The target is a bacterial YkgJ family cysteine cluster protein: MKELKSTDIFECTMCGKCCQGYGGTYVTETDIQAIAEFIGKSPETVRAEYCQLSGGKPVLAQGEDGKCVFFTNKCSIHPVKPKMCRKWPFLEAVIKDEKNWERMASCCPGCKTDVPIEHVKAVIQALLNGEIKDEG

The starting nanobody, numbered sequentially along its chain: QVQLVESGGGLVQPGGSLRLSCAASGFTISDRVASWVRQAPGEGFEWVSSIARSGRVYDGDSAKGRFTTSRDDAKNTLYLQMSNLQPEDTGVYYCATYLFYPLGRVESSWGQGTQVTVSS

All structures and outcomes here come from computation, not from measurement.

The first mutant combines R56N, F100L and Y101P, and it underperforms the starting design in silico. No reliable complex is modelled. In the starting binder, Arg56 of CDR2 forms a salt bridge with target Glu37. In CDR3, Phe100 packs against target Ile39, Tyr50, Phe70, Ser76 and Ile77, while the Tyr101 backbone hydrogen-bonds to Tyr50. Asparagine lacks the charge, leucine the ring and proline the backbone NH, so any of the three could be responsible.

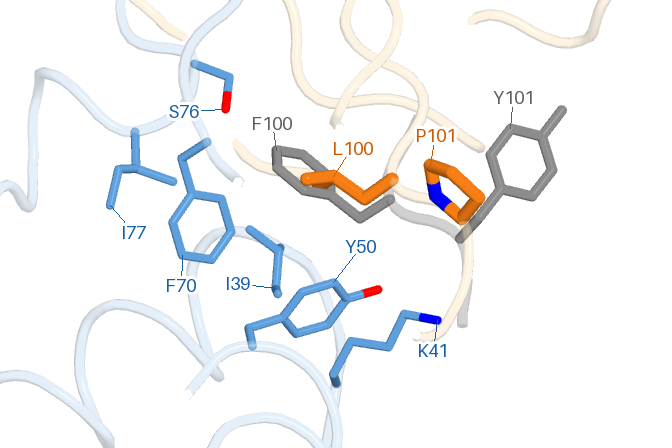
F100L and Y101P near target Ile39, Tyr50 and Phe70, with old side chains gray, new ones orange and target residues blue. Dashes in these pictures mark polar contacts in a single prediction; the text counts only contacts that most of the models share.

G104Q, again made on the starting design, is predicted to bind worse and has no dependable pose. Gly104 in CDR3 makes a backbone-to-backbone hydrogen bond with target Glu49. That close approach may need glycine's small size or conformational freedom.

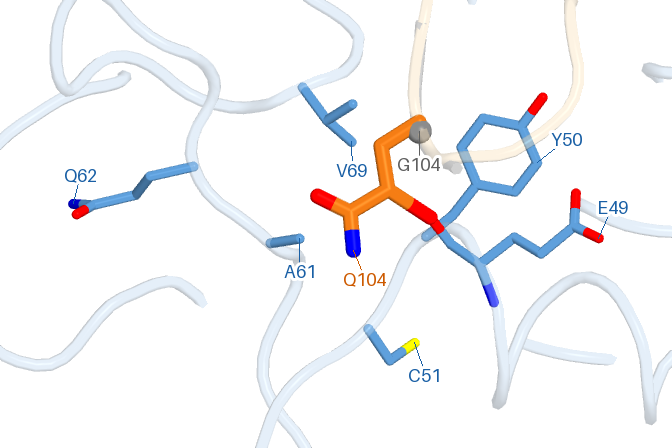
G104Q beside target Glu49, Tyr50 and Val69.

With V106W, predicted binding is weaker and the binder cannot be placed with confidence. Val106 in CDR3 rests against target Val69, Phe70 and Thr72, where an indole ring is probably too bulky.

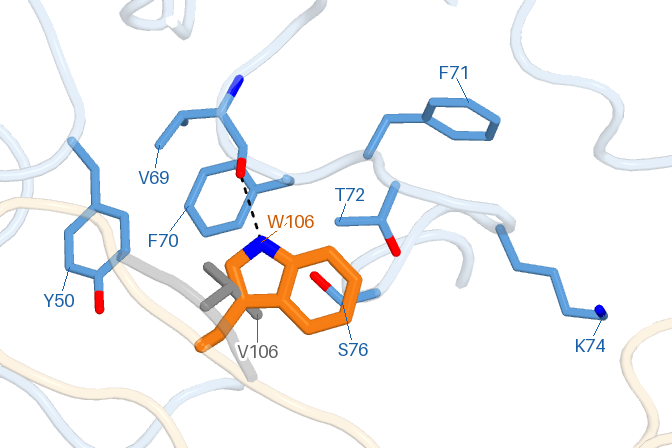
V106W among target Val69, Phe70 and Thr72.

The mutant carrying V33L, F100S and P102N underperforms in silico, with its placement unresolved. Val33 in CDR1 lies against target Phe38, whereas Pro102 in CDR3 only grazes Glu49 and Tyr50. Replacing the well-packed Phe100 ring with a small polar group is a plausible cause, but the mutations are not separated.

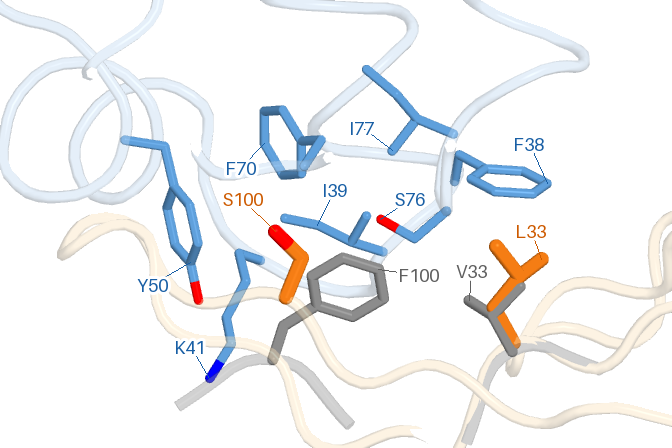
F100S and V33L overlaid on the earlier pose, near target Phe38, Ile39 and Phe70.

Together, V33F, S50I and L103N are predicted to bind more weakly, and no convincing complex emerges. Binder Val33 and Ser50 (CDR2) both touch target Phe38, so enlarging them may crowd its ring. Leu103 in CDR3 hydrogen-bonds to target Glu49 through its backbone, and the effect of asparagine there is unknown.

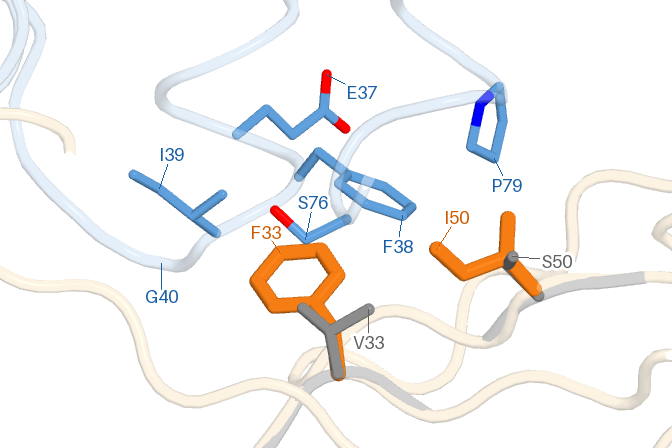
V33F and S50I overlaid on the earlier pose, around target Phe38.

L103R outperforms the starting design in silico and becomes the best design so far. Arginine keeps the backbone hydrogen bond to target Glu49. Its positive charge may suit that acidic neighbor, although no salt bridge appears. The new contacts lie in the binder's framework: Phe45 makes a backbone-to-backbone hydrogen bond with target Thr13, Trp47 packs against Met14, and Trp110 hydrogen-bonds to Asn73.

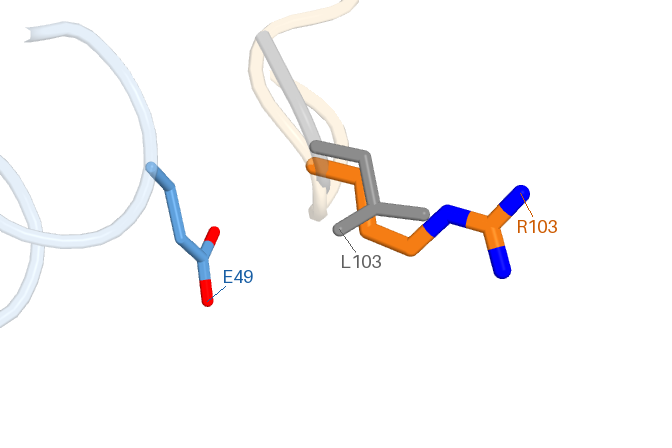
L103R beside target Glu49.

Adding Y98H gives a mutant predicted to bind more tightly, and it too is carried forward. This CDR3 position packs against target Ser76 with either ring, so the contacts do not explain the gain.

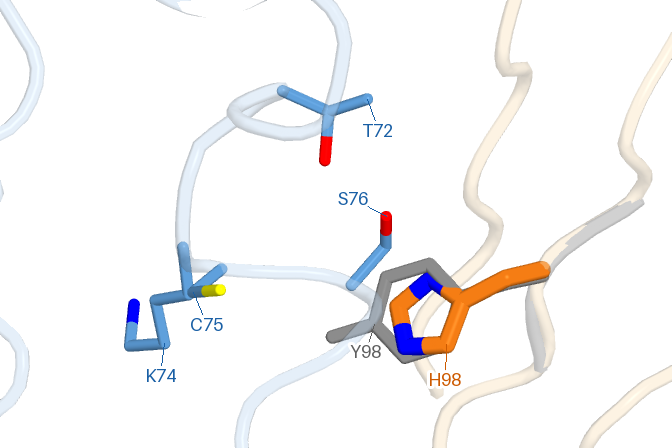
Y98H near target Lys74 and Ser76.

F100Y is predicted to bind about as well as the best design so far and is not kept. Tyrosine preserves the packing against target Ile39, Phe70, Ser76 and Ile77, along with the backbone hydrogen bond to Lys41. It gains a hydrogen bond to the Ser76 backbone but loses the packing against Tyr50, changes that may cancel.

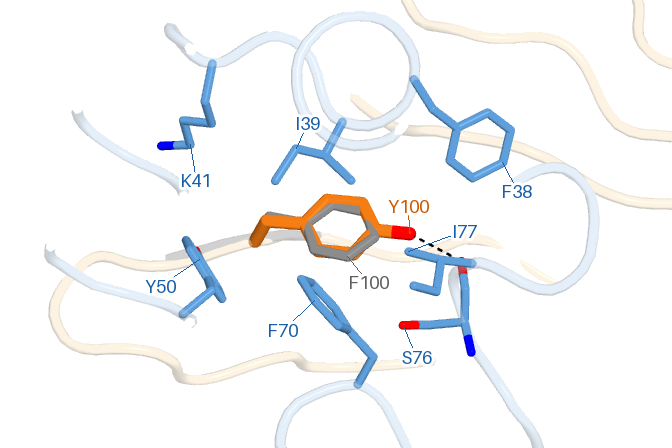
F100Y among target Ile39, Tyr50, Phe70, Ser76 and Ile77.

R103H underperforms in silico, so arginine stays. The backbone hydrogen bond to target Glu49 survives and cannot account for the difference. Histidine is shorter and mostly neutral, and perhaps, like the original leucine, it complements the nearby acid less well.

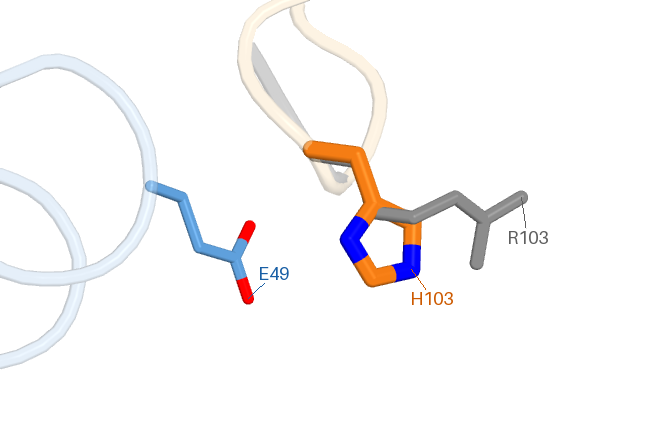
R103H beside target Glu49.

The CDR2 mutations A52R, R53S and Y58H are together predicted to bind far worse, with no credible pose. Beforehand, Ala52 brushes target Phe38, Arg53 brushes Ile39 and Gly40, and Tyr58 packs against Phe38, Pro79 and Val80. A long, charged residue at 52 or a smaller, more polar ring at 58 could disturb this nonpolar patch, though neither is tested alone.

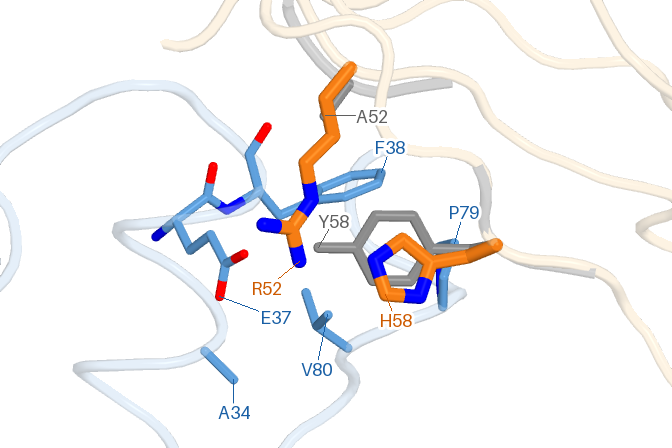
Y58H and A52R overlaid on the earlier pose, near target Phe38, Pro79 and Val80.

The combination of V33P, R53H and Y101L is predicted to bind better and becomes the best design so far. Pro33 keeps valine's contact with target Phe38 and adds Ile39. Where arginine made only glancing contact, His53 packs against target Ile39 and Gly40 and forms a backbone-to-backbone hydrogen bond with Phe38. Leu101 retains the backbone bond to target Tyr50. Nearby, binder Ser50 gains packing against Pro79, and Ser54 packs against and hydrogen-bonds to Glu37. A closer fit along this target segment may explain the improvement, but the credit belongs to the set.

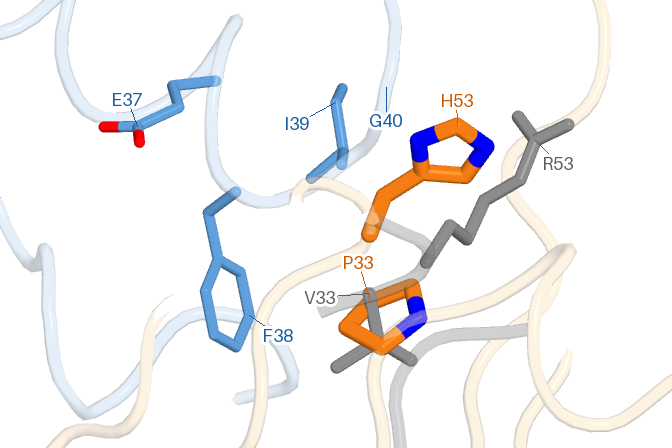
R53H and V33P beside target Glu37, Phe38, Ile39 and Gly40.

I29L leaves predicted binding essentially unchanged and is set aside. Neither isoleucine nor leucine at this CDR1 position makes lasting contact with the target.

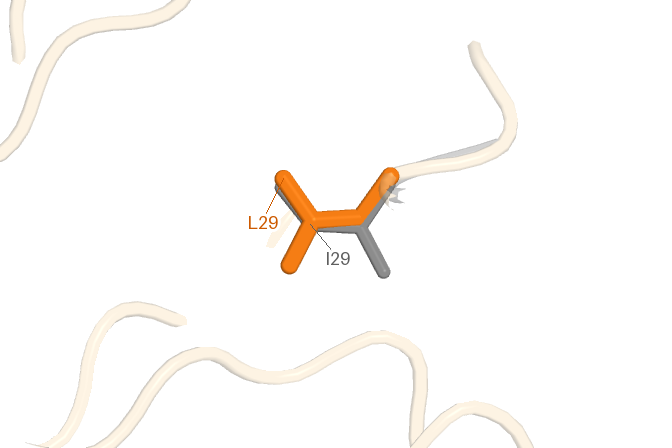
I29L, with no target residue near enough to draw.

A mutant with S50G, L101F and S108N is predicted to bind far more weakly, and its pose shifts. Gly50 gives up serine's packing against target Phe38 and scarcely reaches Pro79. Phe101 keeps the backbone bond to target Tyr50. In CDR3, Asn108 keeps serine's hydrogen bond to target Thr72 and adds one to Ser76, but no longer packs against Thr72. Binder Phe45 loses its hold on Thr13 and Lys74, and His53 loses Ile39. The extra hydrogen bond seemingly cannot offset these losses, whichever mutation causes them.

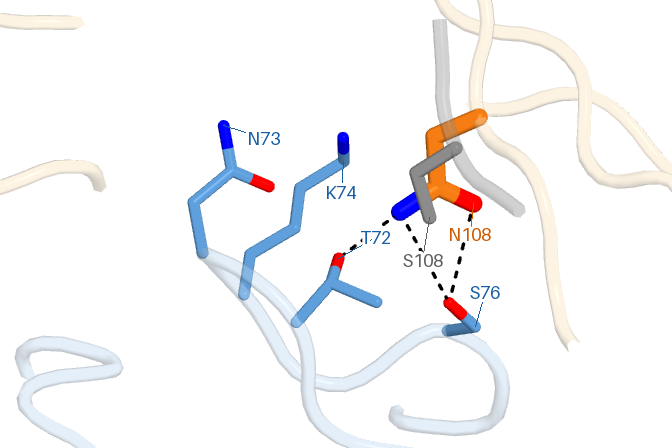
S108N near target Thr72 and Ser76.

On its own, S50H underperforms in silico by a wide margin and yields no trustworthy pose. Binder Ser50 fits against target Phe38 and Pro79, probably leaving too little room for a ring. The mutants containing isoleucine or glycine here are consistent with a narrow size preference, although both carry other mutations.

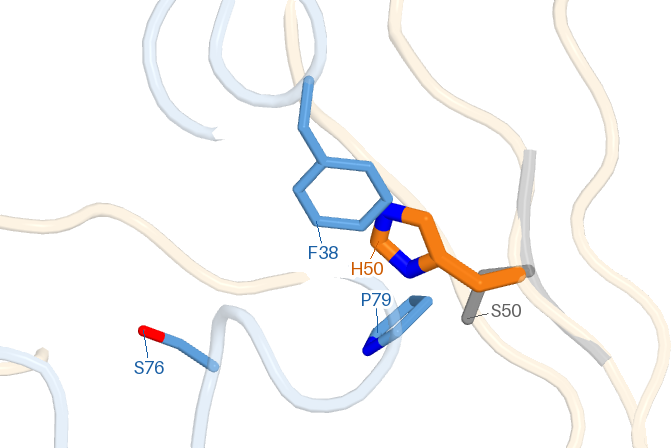
S50H overlaid on the earlier pose, near target Phe38 and Pro79.

P102S makes no appreciable difference in silico and is not adopted. Proline and serine at this CDR3 position both just skim target Glu49, suggesting that the side chain contributes little.

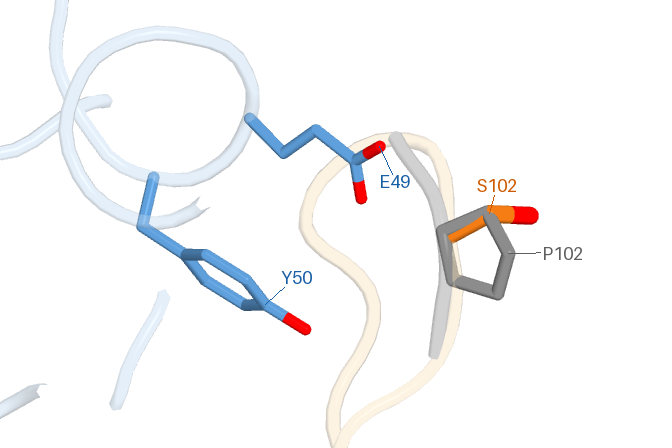
P102S near target Glu49 and Tyr50.

The best design overall carries V33P, R53H, Y98H, Y101L and L103R. It is predicted to bind far better than the starting nanobody, with moderate confidence in the modelled interface.

Its sequence is: QVQLVESGGGLVQPGGSLRLSCAASGFTISDRPASWVRQAPGEGFEWVSSIAHSGRVYDGDSAKGRFTTSRDDAKNTLYLQMSNLQPEDTGVYYCATHLFLPRGRVESSWGQGTQVTVSS

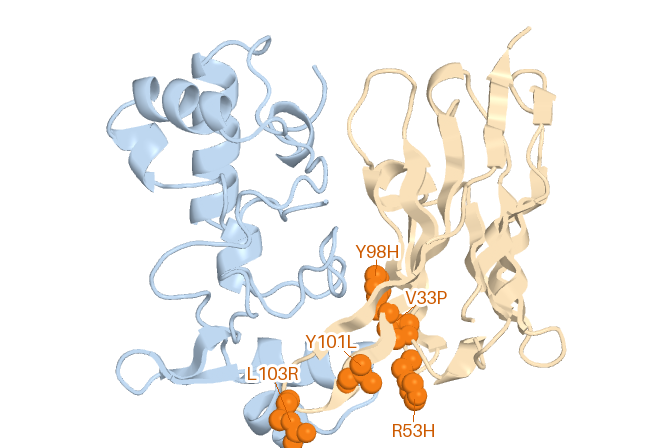
The whole final complex, with the target pale blue, the binder pale orange and the mutated side chains as orange spheres.

Against this target, the predictions favor a binder that covers two neighboring, largely nonpolar patches. One, formed by target Ile39, Tyr50, Phe70, Ser76 and Ile77, takes an aromatic ring at binder position 100, either phenylalanine or tyrosine. The other, around target Phe38 and Pro79, suits compact binder residues (Pro33, Ser50 and Ala52) flanked by the rings of His53 and Tyr58, although only position 50 is tested alone.

In CDR3, the predictions favor histidine at 98, arginine at 103, glycine at 104 and valine at 106, with the backbone free to hydrogen-bond to target Lys41, Glu49 and Tyr50. Framework residues Phe45, Trp47 and Trp110 extend the modelled interface over target Met14, Lys74 and their neighbors. Binder positions 29 and 102 tolerate the substitutions tried. The clearest things to avoid are added bulk at 50, 104 and 106, and histidine in place of Arg103.